The target is a Type VI secretion protein from Pseudomonadota, or possibly one domain of it: MLCGSLHAANQRVETMGRKSVSLALSLSLSALTLSGLWLSSARADTGTQYSAQDKLRNWALSHCLAKAYGTETAAGRDASITASIALEHSKASAESMQKLDAMVDKYLRRSYSGPVQGQFKTKKCLDLYTSAELKTLSKNIVARDR

The starting design is a 74-residue minibinder: MSLERRKKALKKKVKIAFLTGDESFLIGLSSSQQEIIKEGLERLKPIKKEGDEEAAKELLAEYMEKAEKELEKE

In silico complex, binder last:
Amino acid sequence: MLCGSLHAANQRVETMGRKSVSLALSLSLSALTLSGLWLSSARADTGTQYSAQDKLRNWALSHCLAKAYGTETAAGRDASITASIALEHSKASAESMQKLDAMVDKYLRRSYSGPVQGQFKTKKCLDLYTSAELKTLSKNIVARDR
Amino acid sequence: MSLERRKKALKKKVKIAFLTGDESFLIGLSSSQQEIIKEGLERLKPIKKEGDEEAAKELLAEYMEKAEKELEKE
Repeated sequence: MLCGSLHAANQRVETMGRKSVSLALSLSLSALTLSGLWLSSARADTGTQYSAQDKLRNWALSHCLAKAYGTETAAGRDASITASIALEHSKASAESMQKLDAMVDKYLRRSYSGPVQGQFKTKKCLDLYTSAELKTLSKNIVARDR
Repeated sequence: MSLERRKKALKKKVKIAFLTGDESFLIGLSSSQQEIIKEGLERLKPIKKEGDEEAAKELLAEYMEKAEKELEKE
């Protein structure tokens, strides 16, 4: 019974191989071009692409910069708006935000030195943002406050 | 943004400010709301020093309500 099916399939495969291969290649090229246009369109609107963990890290960075520069400066005010928006959309508890605030303050209290004199306010906030301990705290908050 | 969402965000900011003692969480609130909540933070200082957690919770509830009423005027 299987030998009859294999013989018929062999003949169909040979016939399809000449014409069907050409049609399949054309369809594949059309599908790739459509998929590429779709992806380009989707990337134009990235306002909601951050994970819950990254939203908390973005809050911590923005809050750090707002505190470091002060809201009397244009940079500090701009950072404070972003921090306020992130806080309003966060599911993190007030107690979790207290922990994040303490970590922000810890990084702002760090002492930095180097060949160029400065306050290093931006560097302190970048070191917070990239730190393993902020990543861990943010991950634990997302898990706890879900 | 709906009024209910604005009230929820406001109450969260007031609670965080009370827990931390950090006025930077008031950023983005109106001047009148910031003045109300700063008054609450000053009243909170002796209560925290005494460790009276129930009085602190009652004060928080009072100032969350005051801030909400001020928001409704906007």

The site is a mostly helical surface of the target. The binder's first helix lies against target residues from Ser84 to Asp101, including hydrophobic Leu87, Ala94 and Met97. The binder loop that follows reaches toward the target's Trp59, His63 and Ser80. Nothing here rests on measurement: every structure and every effect on binding is a prediction.

## Variant 1: Phe25→Tyr

Phe25, in the binder's loop, rests against the target's Trp59, His63 and Asp101. With Tyr here, predicted binding is reduced, so the starting design remains the running best. Tyr25 keeps those neighbours, reaches Leu87 and forms hydrogen bonds with His63 and Asp101. These gains do not explain the decline.

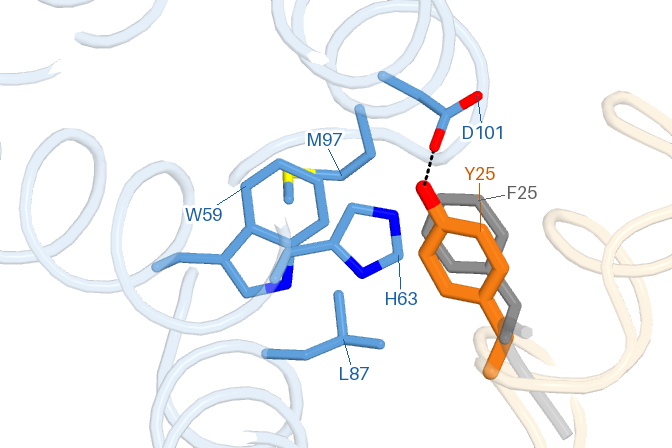
Phe25→Tyr beside Trp59, His63, Leu87, Met97 and Asp101, with the old side chain gray, the new one orange and target residues blue. Here and below, any dashes link polar atoms that lie close in one sampled model; some don't hold up in repeat predictions, and the text doesn't count them.

## Variant 2: Leu19→Trp

Leu19, on the binder's first helix, touches the target's Ala94, Glu95 and Gln98, with a backbone hydrogen bond to Gln98. The variant is predicted to bind worse and is dropped. Trp19 loses Gln98, while binder Lys15 loses Ala94 and its salt bridge to Glu95. The large ring may fit awkwardly in this design.

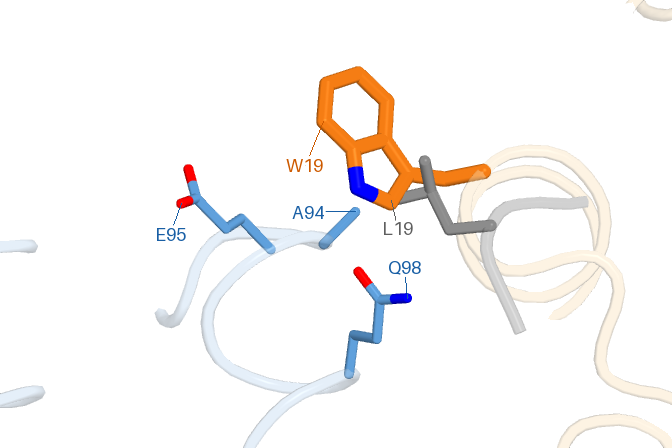
Leu19→Trp with target Ala94, Glu95 and Gln98.

## Variant 3: Ala9→Ile

Ala9, earlier on the same helix, only grazes the target's Glu88. Computed binding goes up, making this the running best. Ile9 settles against Glu88, probably because its longer side chain spans a gap. Even a charged residue like glutamate offers nonpolar carbons to lean on.

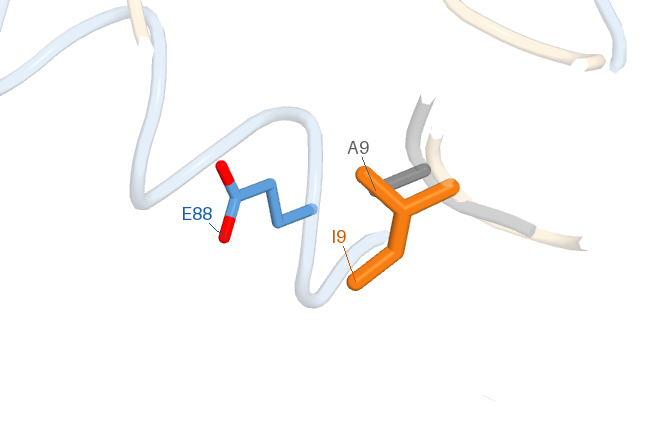
Ala9→Ile with target Glu88.

## Variant 4: Ile16→Leu

The binder's Ile16 faces the hydrophobic patch of Leu87, Ala94 and Met97. Predicted binding is improved, and the edit joins Ile9 in the running best. Leu16 covers the patch and adds Gln98. Elsewhere, binder Arg5 gains a hydrogen bond to the Glu88 backbone, while Thr20 leaves Gln98 and Asp101. Leucine branches farther from the backbone than isoleucine, which may suit both the helix and the patch.

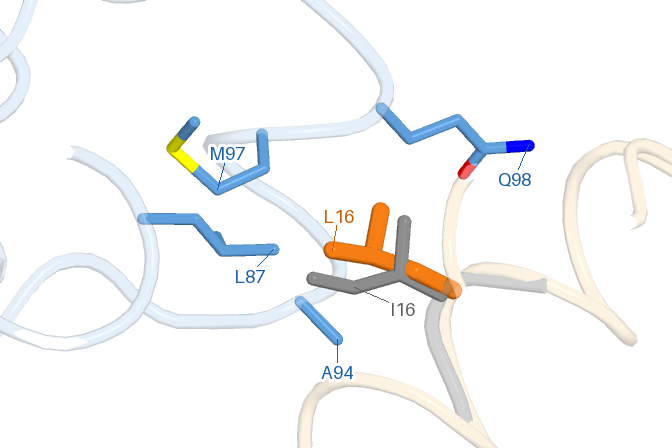
Ile16→Leu with target Leu87, Ala94, Met97 and Gln98.

## Variant 5: Leu19→Met

Binder Leu19 still lies against Ala94, Glu95 and Gln98. With Met, predicted binding is essentially unchanged, so Leu stays. Met19 keeps those neighbours without the backbone hydrogen bond, and binder Ile27 picks up Ser84. A flexible chain of similar size apparently does the same job.

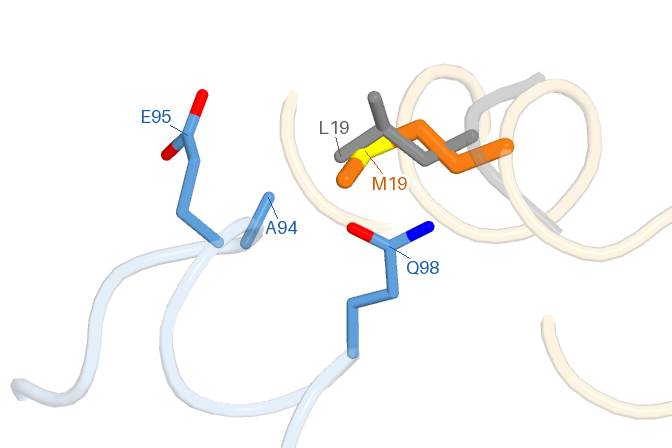
Leu19→Met with target Ala94, Glu95 and Gln98.

## Variant 6: Lys13→Leu

Lys13, on the binder's helix, lies along Leu87 and Glu88, hydrogen bonding to Ser84 and forming a salt bridge with Glu88. Computed binding goes down sharply, and the edit is discarded. Leu13 retains only Leu87, the binder shifts, and its Lys12 and Leu16 lose Leu87. Leucine cannot replace the charged amino group, which probably holds the helix in position.

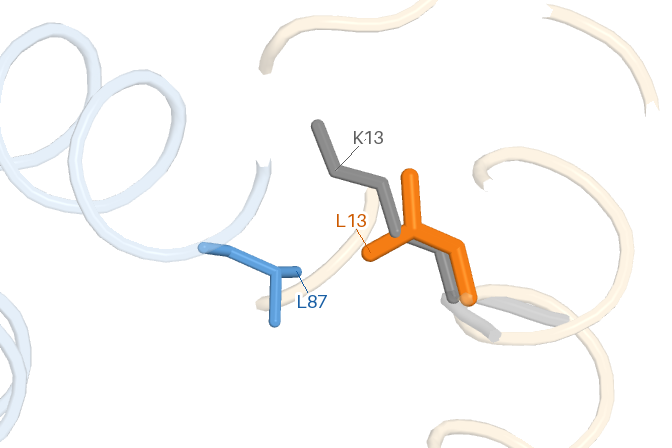
Lys13→Leu with target Leu87, the old binder laid onto the new pose.

## Variant 7: Leu19→Trp and Phe25→Tyr

On the binder, Leu19 meets Ala94, Glu95 and Gln98, while Phe25 meets Trp59, His63 and Asp101. The double variant is predicted to bind better and becomes the running best. Trp19 now keeps Gln98, and Tyr25 again adds Leu87 and hydrogen bonds to His63 and Asp101. Binder Ile27 gains Ile81 and Ser84, though Lys15 loses its salt bridge.

Each edit was unfavorable alone, but that was before Ile9 and Leu16 arrived. The gain could reflect the pairing or the new background, so neither edit can take the credit.

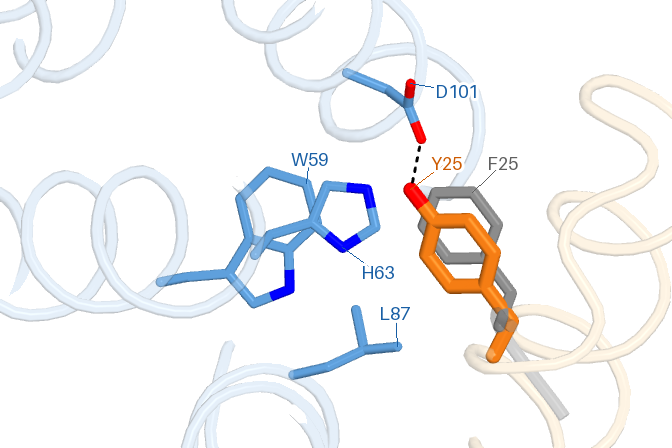
Phe25→Tyr with target Trp59, His63, Leu87 and Asp101.

## Variant 8: Lys13→Tyr

Binder Lys13 still links Ser84, Leu87 and Glu88. This variant is far less likely to bind, by the model, and Lys stays. No reliable placement of the binder emerges, so new contacts cannot be read. Tyrosine, like leucine, lacks the positive charge that Glu88 seems to favor.

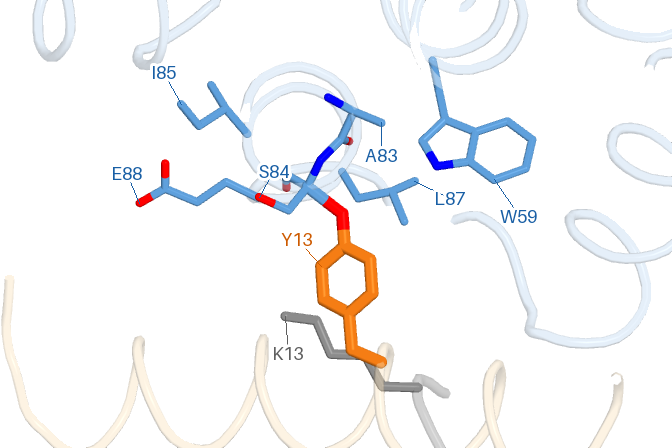
Lys13→Tyr near target Ser84, Leu87 and Glu88.

## Variant 9: Arg5→Glu and Leu16→Ile

Binder Arg5 hydrogen bonds to the Glu88 backbone, and Leu16 covers Leu87, Ala94, Met97 and Gln98. Predicted binding is greatly reduced, and neither edit is kept. Glu5 finds no lasting partner, Ile16 loses Gln98, binder Lys13 loses Leu87, and Tyr25 trades its hydrogen bond to Asp101 for one to Trp59. Repulsion from Glu88 or a poorer fit at position 16 could be responsible; this variant cannot separate them.

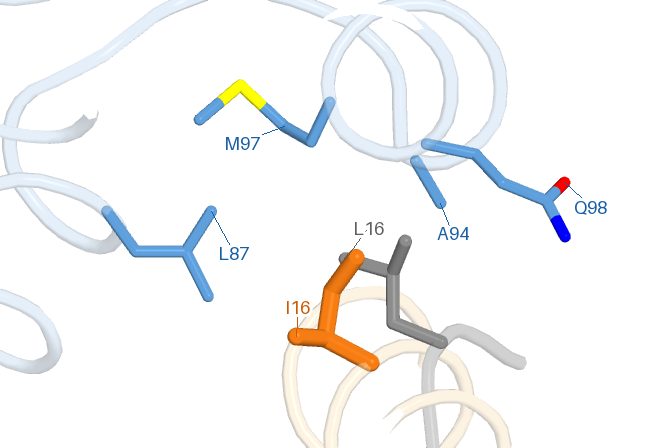
Leu16→Ile with target Leu87, Ala94, Met97 and Gln98.

## Variant 10: Trp19→Ile

The binder's Trp19 spreads over Ala94, Glu95 and Gln98. Computed binding goes down with Ile, so Trp remains. Ile19 touches only Gln98, and is probably too short to span the surface that Leu, Met and Trp can each reach.

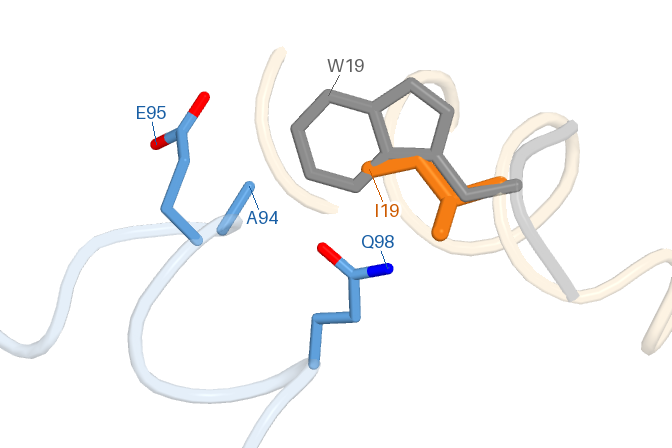
Trp19→Ile with target Ala94, Glu95 and Gln98.

## Variant 11: Ile27→Leu

Ile27, in the binder's loop, contacts Ser80, Ile81 and Ser84, with a backbone hydrogen bond to Ser84. Predicted binding stays about level, and the running best stands. Leu27 preserves all of these interactions, suggesting that branching matters little here.

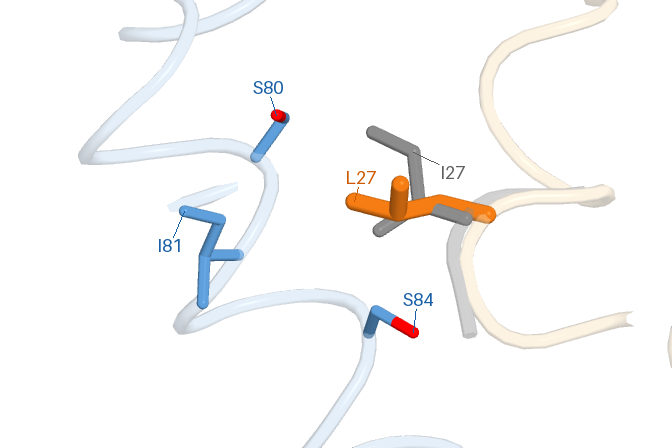
Ile27→Leu with target Ser80, Ile81 and Ser84.

## Variant 12: Ile27→Gln

The same binder residue, lying on Ser80, Ile81 and Ser84, now becomes polar. The variant is predicted to bind about as well, and Ile is retained. Gln27 loses Ser80 but keeps the rest, including the backbone hydrogen bond, which may matter more than the side chain.

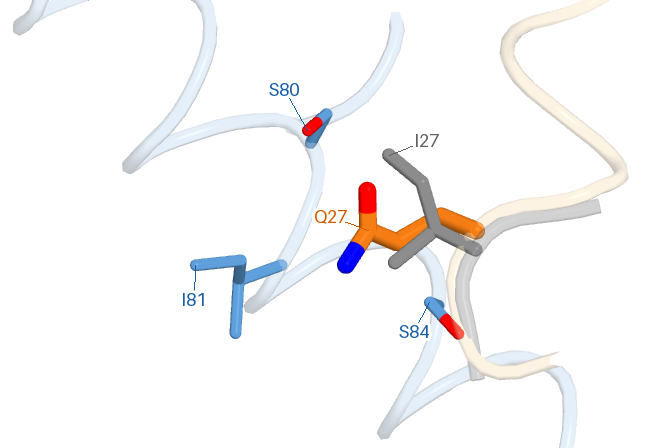
Ile27→Gln with target Ser80, Ile81 and Ser84.

## Variant 13: Lys12→Pro

Lys12, on the binder's helix, runs past Leu87 and Ala94 to hydrogen bond with the backbone of Ser90 and Ala92 in a target loop. The variant is predicted to bind far worse and is set aside. The model cannot place it with confidence. Proline has no way to reach that loop, and it may also distort the helix.

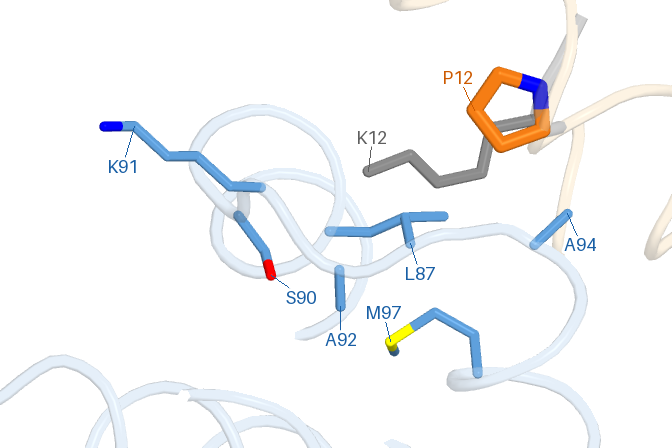
Lys12→Pro near target Leu87, Ser90, Ala92 and Ala94, with the variant laid onto the earlier pose.

## Variant 14: Leu16→Thr

Binder Leu16 sits on Leu87, Ala94, Met97 and Gln98. With Thr, computed binding goes down steeply, so Leu stays. Thr16 touches only Leu87, and the binder shifts: its Arg5 and Ile9 leave Glu88 as its loop gains contacts at Ser80 and Ser84. A short, polar side chain probably cannot fill the hydrophobic patch.

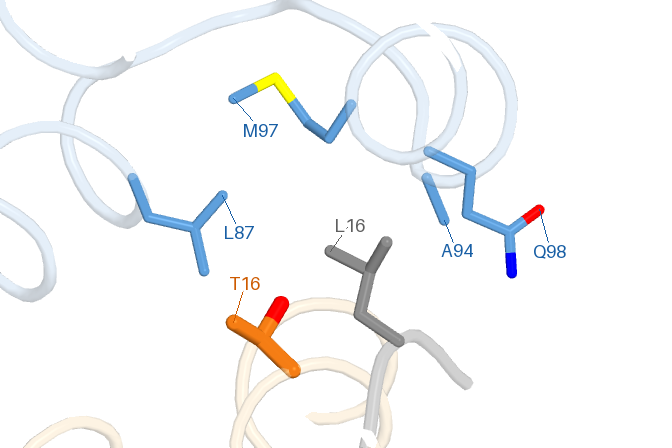
Leu16→Thr with target Leu87, Ala94, Met97 and Gln98.

## Variant 15: Lys12→Val

Binder Lys12 lies against Leu87 and Ala94 and bonds to the Ser90 and Ala92 backbone. Predicted binding is much reduced, and the edit is dropped. Val12 keeps only Ala94, and binder Leu16 loses Leu87. As valine also does poorly, proline's effect was probably more than helix distortion: lysine's reach and amino group seem essential.

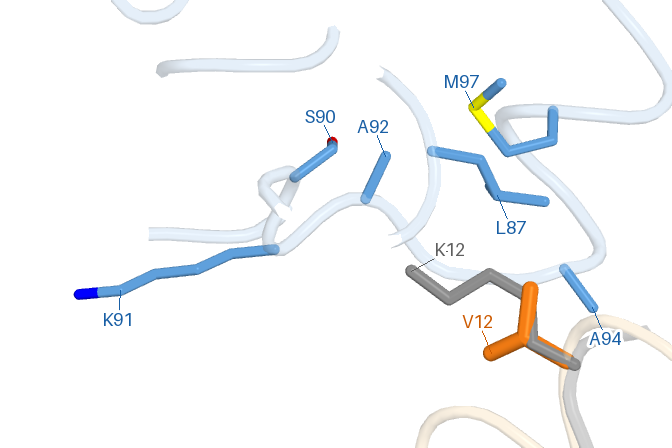
Lys12→Val with target Leu87, Ser90, Ala92 and Ala94.

## Variant 16: Arg5→Lys

Arg5, near the start of the binder's helix, hydrogen bonds to the Glu88 backbone. Computed binding hardly moves, and Arg stays. Lys5 makes no persistent contact, so that bond appears dispensable, at least while the positive charge remains.

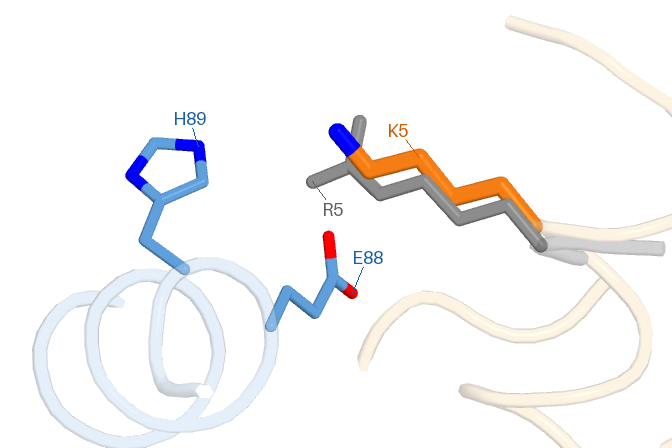
Arg5→Lys near target Glu88 and His89.

## Variant 17: Leu16→Ile

Binder Leu16, on Leu87, Ala94, Met97 and Gln98, now reverts to Ile alone. The variant is much less likely to bind, by the model, and is not kept. Ile16 loses Ala94 and Gln98, while binder Lys13 loses Leu87 and Arg5 its hydrogen bond. This edit by itself could account for the drop in variant 9. Since Ile and Leu are isomers, shape is the likely cause.

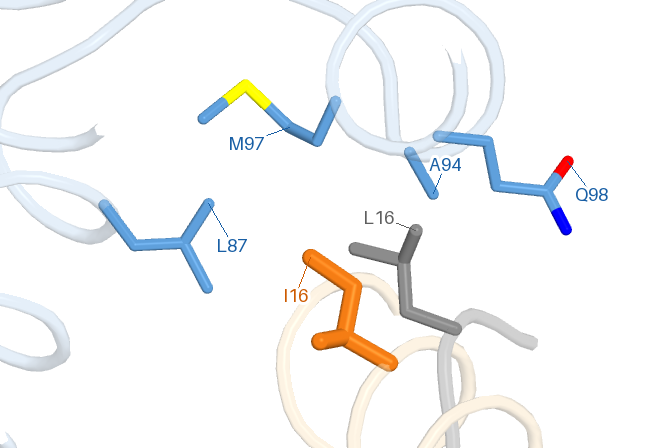
Leu16→Ile with target Leu87, Ala94, Met97 and Gln98.

## The overall best

Variant 7 carries Ala9→Ile, Ile16→Leu, Leu19→Trp and Phe25→Tyr. It is predicted to bind far better than the starting design, and its interface is modelled with confidence.

Its sequence is: MSLERRKKILKKKVKLAFWTGDESYLIGLSSSQQEIIKEGLERLKPIKKEGDEEAAKELLAEYMEKAEKELEKE

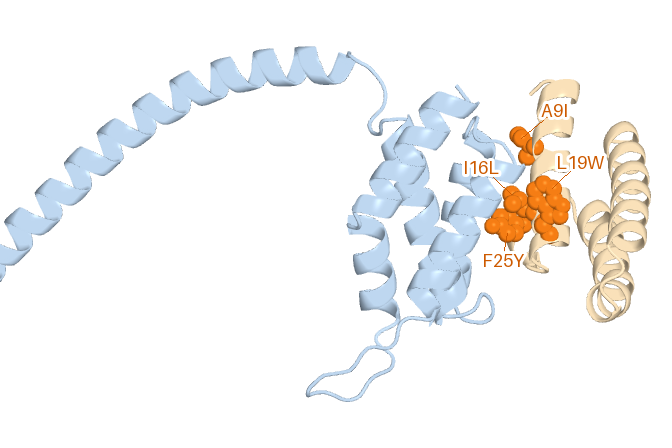
The final complex, with the target pale blue, the binder pale orange and side chains that differ from the start as orange spheres.

## What this target wants

The predictions favor an interface built on binder positions 12, 13 and 16, which surround the target's Leu87. They favor Lys12 reaching the Ser90 and Ala92 backbone, Lys13 pairing with Ser84 and Glu88, and Leu16 filling the patch of Leu87, Ala94 and Met97.

Around this core, they favor a larger hydrophobic residue, Ile, at position 9 against Glu88. Trp19 across Ala94, Glu95 and Gln98 and Tyr25 by His63 and Asp101 are favored together, in a design that already has Ile9 and Leu16. Position 27 tolerates Leu or Gln, and position 5 tolerates Lys.

The predictions argue against trading either core lysine for an uncharged residue, and against side chains that branch close to the backbone, such as Ile or Thr at position 16 and Ile at position 19.